User: Which surface of the target does this antibody Fv cover? The target is a cyanophage baseplate Pam3 plug gp18 domain-containing protein from Morganellaceae.

Target: MIYKIPVSNEPIQEQLFTVFGMNLRLTLYYNQLSKGWQFDLFDANNNRMITQMQGLAVNAPSLIEKNLPFIFLLSDKSRFGINAIAQNELGERLLLYIVDKGVWHETIWQTA

Starting Fv: VH: QVQLQESGPGLVKPSQTLSLTCSFSGFSSSTKALGSGWIRQPSGKGLEWLAYIEGDGLILFNPSLKSRLTISKDTSKNQVSLKITSVTAADTAVYFCAREYSKNREYWGQGTLVTVSS VL: DIQMTQSTSSLSASVGDRVTITCRASQRVYNLLAWYQQKPGKAVKLLIYYASRLQSGVPSRFSGSGSGTDYTLTISSLQQEDFATYFCQQEFYIPYTFGQGTKLEIK

Co-folded model of the target and the binder:
């Protein structure tokens, strides 16, 4: 299972969605000091914060260590390899996916 | 002007591998490529999304066909290719390639007919 | 899989008419919905992405609306070149499924 999160480049944004039977609130915000995007993830079903101030890394899974049925994947569609994630790149060059943790290892990249 | 052209065998025998190539041209230097995909349409039927490959190399497949599909890109030749193994008559369709660019631009080829028949 | 349903398979209209084509998803797709135009022997054209945003080079008589599971393509004043088949597609969950199409025919 692969879901796409409809994100924008607004410096603070909130997304409400249901995946894997979980009602989730995702807060994305741009950290001017670190020059990168961070997120908070809240589980509305259990009224609990899953994580806070977690950074997004390009082409690397987030949340893989958590006891969740999924991970987050920030993909750089253009492969231009920019040194920092600029605020205006989210929703354009960079897309946020939610991927089933059980099939994450089956996700394939053509590297060359 | 952006142009995409599918190239395929026309006729393939059952159980063989179907190979398709999409060639693309006509892009300005300011337009970033984001990915390419394949869609098919059996005669008189709806469109079926097959696969997509992103500029970073991430590959997405239609899960019902994943075991039979291979998608790859060759950036030096401006090409994307699709292979479908173990074809049957159900794979007879017009095959389209499509390519996504930055600034919300998406272009399709005109399609190429592939018939699976003995 | 998310099923995309276009309840009308064929629609007759005249030049100058306002036309509405509907699309329903079997679950929420969070505005990750596109509309396409297909004419025989021609490349398929993207018209609308993200439910309501117009693709570059598409005439302003085309517009998209909707949310949740229900989405609509509107042509405000039908032109001769608009007679075609129209498909919706969701882009939320793989496979990115299409509606079966609505053929817009001249009356």
């Amino acid at each position: 299972m692969i879901y796409k999160i409809p994100v924008s480049n607004e410096p603070i944004q909130e997304q409400l969605f249901t995946v894997f039977g979980m009602n989730l609130r995702l807060t994305l915000y741009y950290n001017q000091l670190s020059k990168g995007w961070q997120f908070d993830l809240f589980d509305a079903n259990n009224n609990r914060m899953i994580t806070q101030m977690q950074g997004l890394a390009v082409n690397a899974p987030s949340l893989i260590e958590k006891n969740l049925p999924f991970i987050f994947l920030l993909s750089d569609k253009s492969r231009f390899g920019i040194n920092a994630i600029a605020q205006n790149e989210l929703g354009e060059r960079l897309l946020l996916y939610i991927v089933d943790k059980g099939v994450w290892h089956e996700t394939i990249w053509q590297t060359a | 002007q952006v142009q995409l052209q599918e190239s395929g065998p026309g006729l393939v025998k059952p159980s063989q591998t179907l190979s398709l190539t999409c060639s693309f041209s006509g892009f300005s230097s300011s337009t970033k490529a984001l990915g390419s995909g394949w869609i098919r349409q059996p005669s008189g039927k709806g469109l079926e999304w097959l696969a997509y490959i992103e500029g970073d190399g991430l590959i997405l497949f239609n899960p019902s066909l994943k075991s039979r599909l291979t998608i790859s890109k060759d950036t030096s030749k401006n090409q994307v290719s699709l292979k479908i193994t173990s074809v049957t008559a159900a794979d007879t369709a017009v095959y389209f390639c499509a390519r996504e660019y930055s600034k919300n631009r998406e272009y399709w080829g005109q399609g190429t007919l592939v018939t699976v028949s003995s | 899989d998310i099923q995309m349903t276009q309840s009308t398979s064929s629609l007759s209209a005249s030049v100058g008419d306002r036309v509405t084509i509907t699309c329903r998803a079997s679950q929420r797709v969070y505005n990750l919905l596109a509309w396409y135009q297909q004419k025989p022997g021609k490349a398929v054209k993207l018209l609308i992405y993200y439910a309501s945003r117009l693709q570059s080079g598409v005439p302003s008589r085309f517009s998209g609306s909707g949310s949740g599971t229900d989405y609509t393509l509107t042509i405000s004043s039908l032109q001769q070149e608009d007679f075609a088949t129209y498909f919706c597609q969701q882009e939320f969950y793989i496979p990115y499924t299409f509606g079966q199409g609505t053929k817009l025919e001249i009356k």

Reply: It covers several strands and an adjoining loop. Numbering each chain sequentially, heavy CDR-H2 lies against target Ser75 to Lys77 and Ile108 to Gln110, while light CDR-L3 pairs with the backbone of target Ile2 and Lys4. Structures and binding verdicts alike come from computed models of the interface, not from measurement.

User: How does binding shift, if at all, with heavy Lys32Met and light Glu91Gln?

Reply: It isn't predicted to shift, so the start remains the running best. Heavy Lys32 rests on target Phe80, whereas methionine lies against target Glu92 and Arg93, apparently an even trade. Light position 91 only grazes target Lys4, charged or not.

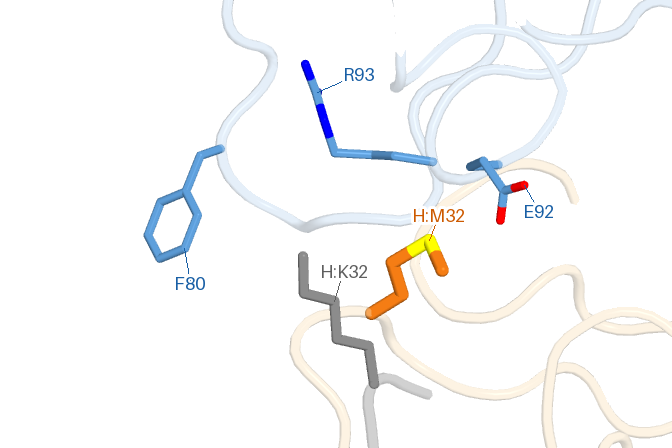
Heavy Lys32Met, with the old side chain gray, the new one orange, and target Phe80, Glu92 and Arg93 blue. Here and below, any dashes link polar atoms that lie close in one sampled model; the text follows the consensus of the predictions, so the two can differ.

User: The variant with light Leu32Tyr and Tyr96Phe binds about as well as the running best. True or false?

Reply: False; predicted binding is far worse. Light Leu32 sits against target Lys4 and Pro6, and light Tyr96 skims target Lys4 and Tyr97. The variant cannot be placed reliably, so crowding by the new ring is only a guess.

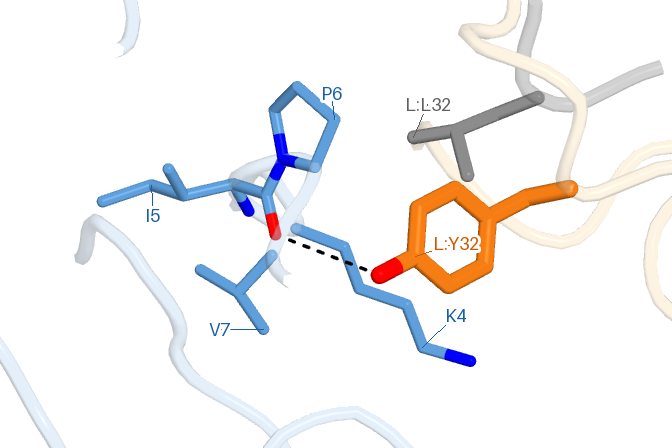
Light Leu32Tyr beside target Lys4, Ile5, Pro6 and Val7.

User: Which way does affinity move with heavy Gly55Asp and light Tyr93Leu?

Reply: Upward in the prediction, making this the running best. Heavy position 55 keeps its backbone hydrogen bond to target Lys77. Light Tyr93 covers target Met1, Ile2 and Tyr3, while leucine retains just Tyr3. These contacts don't explain the gain.

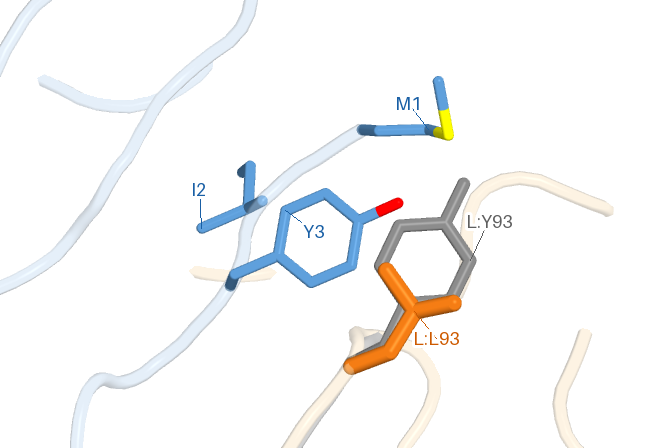
Light Tyr93Leu beside target Met1, Ile2 and Tyr3.

User: Would a variant with heavy Asp56Trp and light Phe92Asp outcompete the running best?

Reply: No, it is predicted to lose badly, and it has no dependable pose. Tryptophan cannot keep heavy Asp56's salt bridge to target Arg79, and aspartate puts a charge where light Phe92's ring meets target Tyr3. Either could hurt.

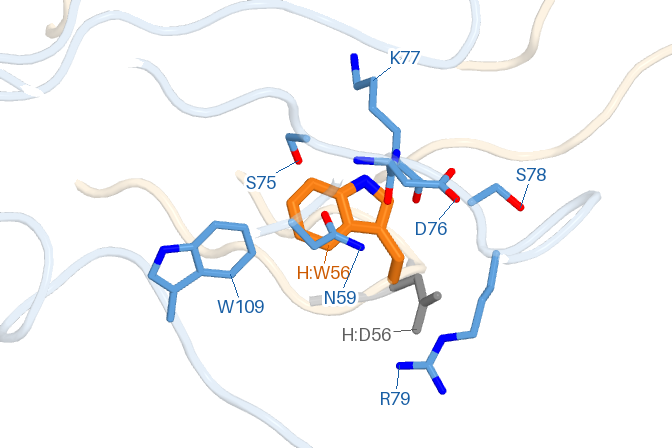
Heavy Asp56Trp, laid onto the earlier design's pose, near target Lys77, Ser78 and Arg79.

User: Is binding better or worse after light Phe92Ile and Tyr96Thr?

Reply: Far worse, by prediction. Both light positions lose aromatic rings, one against target Tyr3, the other close to target Lys4 and Tyr97. Smaller, branched side chains may support CDR-L3 poorly, though there is no trustworthy structure to check.

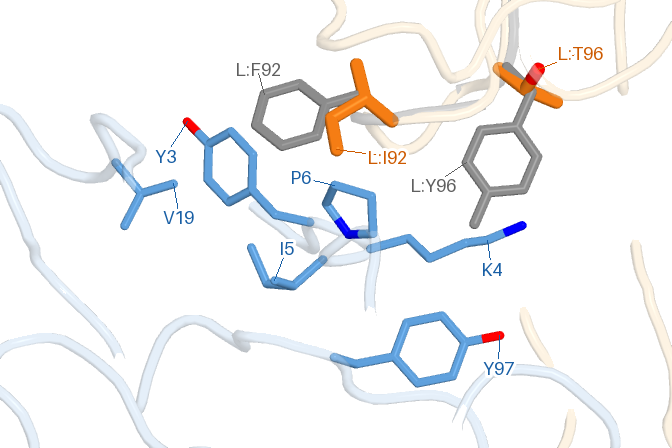
Light Phe92Ile and Tyr96Thr, laid onto the earlier design's pose, near target Tyr3, Lys4 and Tyr97.

User: Should heavy Ala33Ser with light Phe92Tyr keep, gain or lose binding?

Reply: It is expected to lose binding. Heavy position 33 gives up a faint touch on target Ser78. Light Tyr92, like phenylalanine, meets target Tyr3 and bonds to target Lys4's backbone. Each change adds a hydroxyl that might be costly to bury, but the contacts show no clear cause.

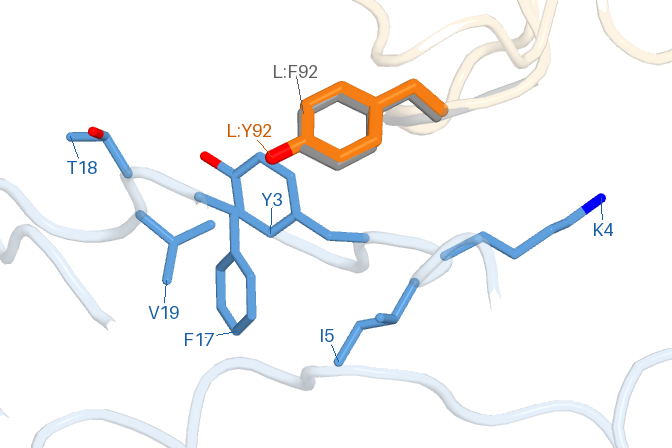
Light Phe92Tyr among target Tyr3, Lys4, Phe17 and Val19.

User: Do heavy Leu34Tyr and Lys103Asp shift binding?

Reply: Predicted binding shifts upward, and both join the running best. Heavy Leu34 touches only target Lys77; tyrosine also reaches target Ser78, Glu92 and Arg93, hydrogen-bonding to Glu92. Heavy Lys103 hardly meets that glutamate, whereas Asp103 bonds to it through its backbone, despite their like charges. Engaging this polar loop plausibly helps, though neither change is isolated.

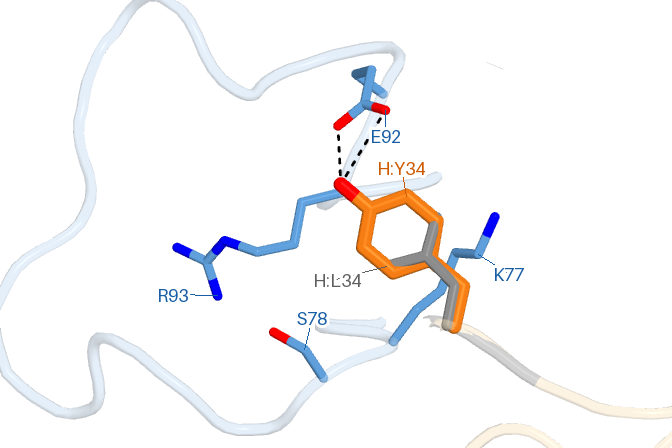
Heavy Leu34Tyr with target Lys77, Ser78, Glu92 and Arg93.

User: True or false: heavy Ser102Arg with Asn104Asp binds about as well as the running best?

Reply: True, as modelled, so neither is kept. Both original residues merely brush target Glu92. The arginine forms a salt bridge with target Glu89, while the aspartate brings negative charge near Glu92, so attraction and repulsion may cancel.

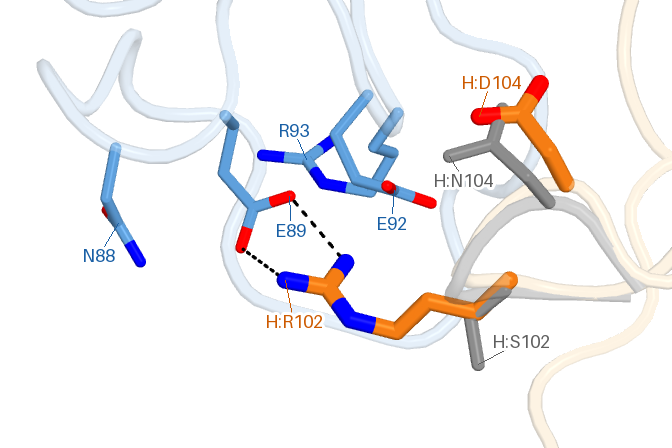
Heavy Ser102Arg and Asn104Asp near target Glu89, Glu92 and Arg93.

User: Where does affinity go with heavy Asp56Trp and Ser102His?

Reply: Computed affinity stays put, as does the running best. Heavy Asp56 here hydrogen-bonds to target Ser75 and touches Asp76 and Lys77; tryptophan leans on target Ser78 and Arg79 instead. Heavy position 102 remains peripheral. This tolerance suggests light Phe92Asp drives the earlier loss, although the background differs.

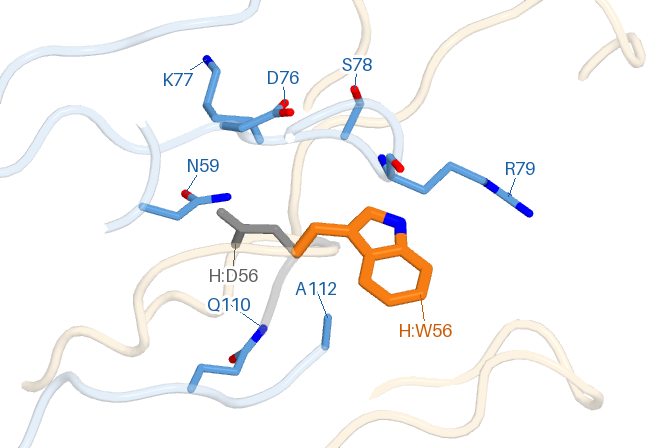
Heavy Asp56Trp beside target Asp76, Lys77, Ser78 and Arg79.

User: Would light Phe92Trp with Leu93Tyr beat the running best for the target?

Reply: No, it is expected to lose. Tryptophan keeps phenylalanine's contacts and spreads onto target Pro6, Phe17 and Val19, while light position 93 touches target Met1 and Tyr3 either way. Light Tyr30 loses target Pro6, however, and heavy Leu58 loses target Trp109, so extra bulk may unsettle the fit.

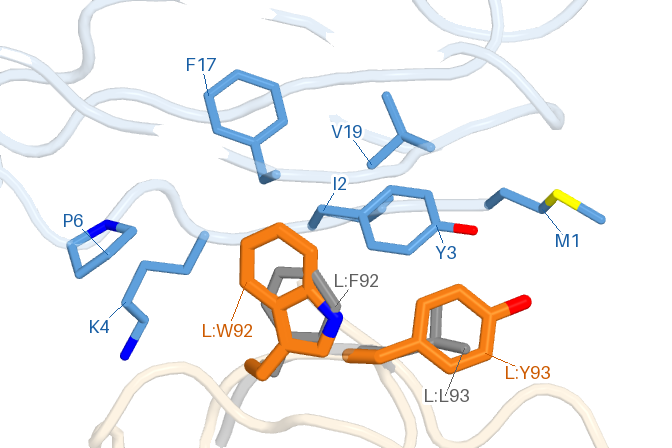
Light Phe92Trp and Leu93Tyr with target Met1, Tyr3, Pro6, Phe17 and Val19.

User: Better or worse after heavy Tyr34Arg and Ile59Pro?

Reply: Much worse, the prediction says, with no credible bound arrangement. Heavy Ile59 pairs with target Ile108's backbone, which proline, lacking an amide hydrogen, could disrupt. Arginine also replaces heavy Tyr34's ring with positive charge near target Lys77 and Arg93. Either may be responsible.

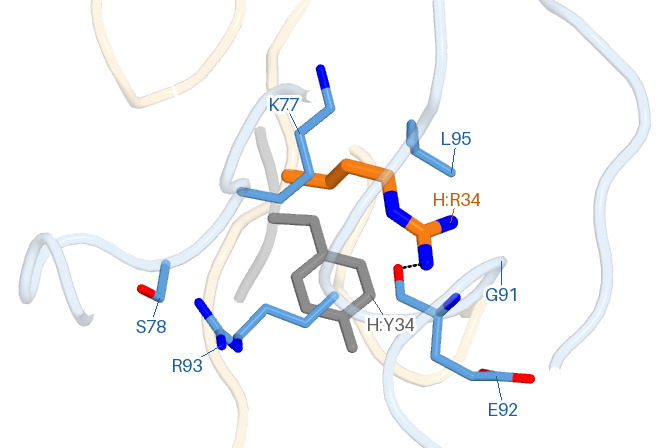
Heavy Tyr34Arg near target Lys77, Ser78, Glu92 and Arg93.

User: Is heavy Asp56Asn likely to keep, gain or lose binding?

Reply: It is predicted to gain, and becomes the running best. Asparagine keeps the hydrogen bond to target Ser75, and the residue now also bonds to the backbones of target Asp76 and Lys77. This change stands alone, so it earns the credit. A neutral amide can donate hydrogen bonds and probably sits more comfortably beside acidic Asp76.

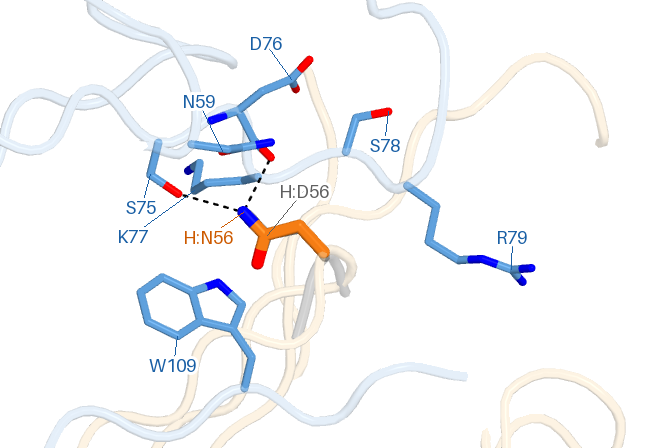
Heavy Asp56Asn beside target Ser75, Asp76 and Lys77.

User: Heavy Tyr34Leu with Ser102Gly roughly matches the running best. True or false?

Reply: True; predicted binding is similar, and the running best stands. Leucine retains target Lys77 and Arg93 but loses Ser78 and Glu92, while heavy position 102 stays marginal. Heavy Tyr52 gains a hydrogen bond to target Lys77, perhaps compensating. Heavy Tyr34 thus looks dispensable here.

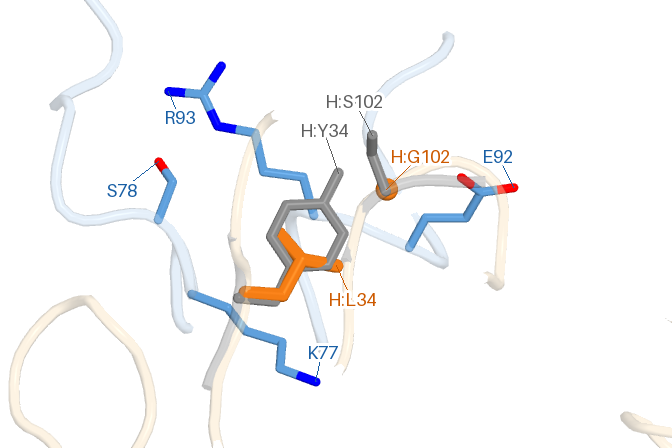
Heavy Tyr34Leu and Ser102Gly with target Lys77, Ser78, Glu92 and Arg93.

User: In which direction do heavy Asp55Tyr and Ser102Met move affinity?

Reply: Sharply downward, as computed. Heavy position 55 trades its backbone bond with target Lys77 for contact with Ser78. Methionine loses serine's slight touch on target Glu92, and heavy Tyr34 lets go of that glutamate too. The new ring may displace CDR-H2, but methionine could contribute.

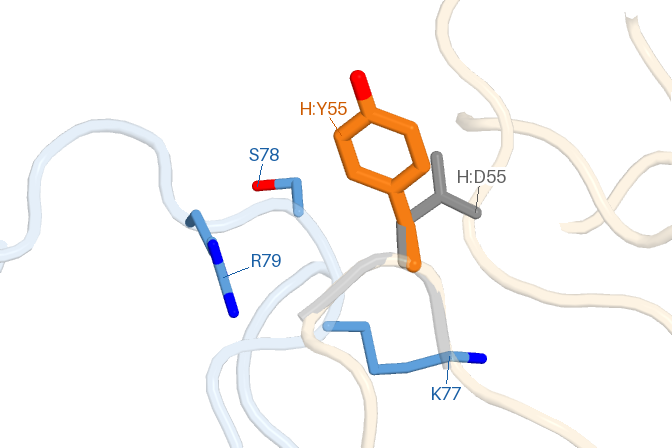
Heavy Asp55Tyr near target Lys77, Ser78 and Arg79.

User: Would heavy Leu58Tyr with light Glu91Arg outcompete the running best?

Reply: No, its predicted binding is far weaker. Heavy Leu58 nestles against target Trp109, where tyrosine may be too large, and light Glu91 lies near target Lys4, which could repel arginine. Without a reliable pose, both ideas remain tentative.

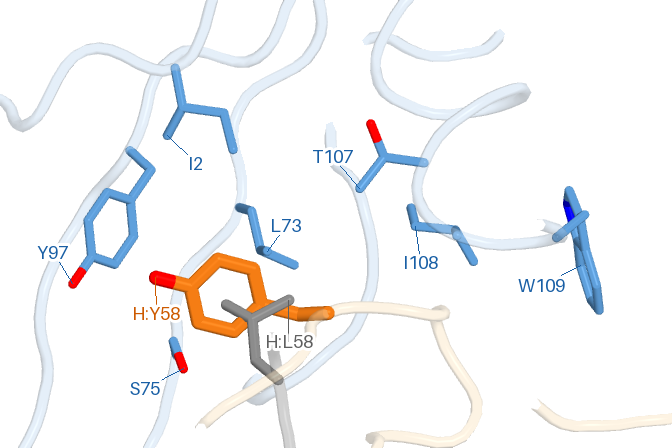
Heavy Leu58Tyr among target Leu73, Tyr97 and Trp109.

User: Which design is best overall?

Reply: The one carrying heavy Leu34Tyr, Gly55Asp, Asp56Asn and Lys103Asp with light Tyr93Leu. Its interface is confidently modelled, and it is predicted to bind far better than the start.

Its sequence: VH: QVQLQESGPGLVKPSQTLSLTCSFSGFSSSTKAYGSGWIRQPSGKGLEWLAYIEDNGLILFNPSLKSRLTISKDTSKNQVSLKITSVTAADTAVYFCAREYSDNREYWGQGTLVTVSS VL: DIQMTQSTSSLSASVGDRVTITCRASQRVYNLLAWYQQKPGKAVKLLIYYASRLQSGVPSRFSGSGSGTDYTLTISSLQQEDFATYFCQQEFLIPYTFGQGTKLEIK

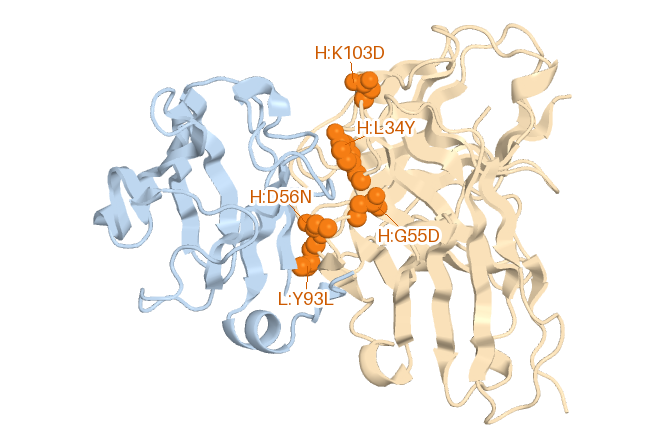
The final complex, target pale blue and binder pale orange, with side chains that differ from the start as orange spheres.

User: What does this target want from a binder?

Reply: The predictions favor preserved backbone pairing: heavy 55 and 56 with target Lys77, heavy Gly57 and Ile59 with target Gln110 and Ile108, and light Phe92 and Ile94 with target Lys4 and Ile2. The clearest side-chain preference is a neutral amide at heavy 56. They also favor phenylalanine at light 92, leucine at heavy 58, heavy Asp55 together with light Leu93, and heavy Tyr34 together with Asp103 near target Glu92.

Judging from paired changes, they discourage replacing light Phe92, putting proline at heavy 59, or adding aromatic bulk at heavy 55, heavy 58 or light 32.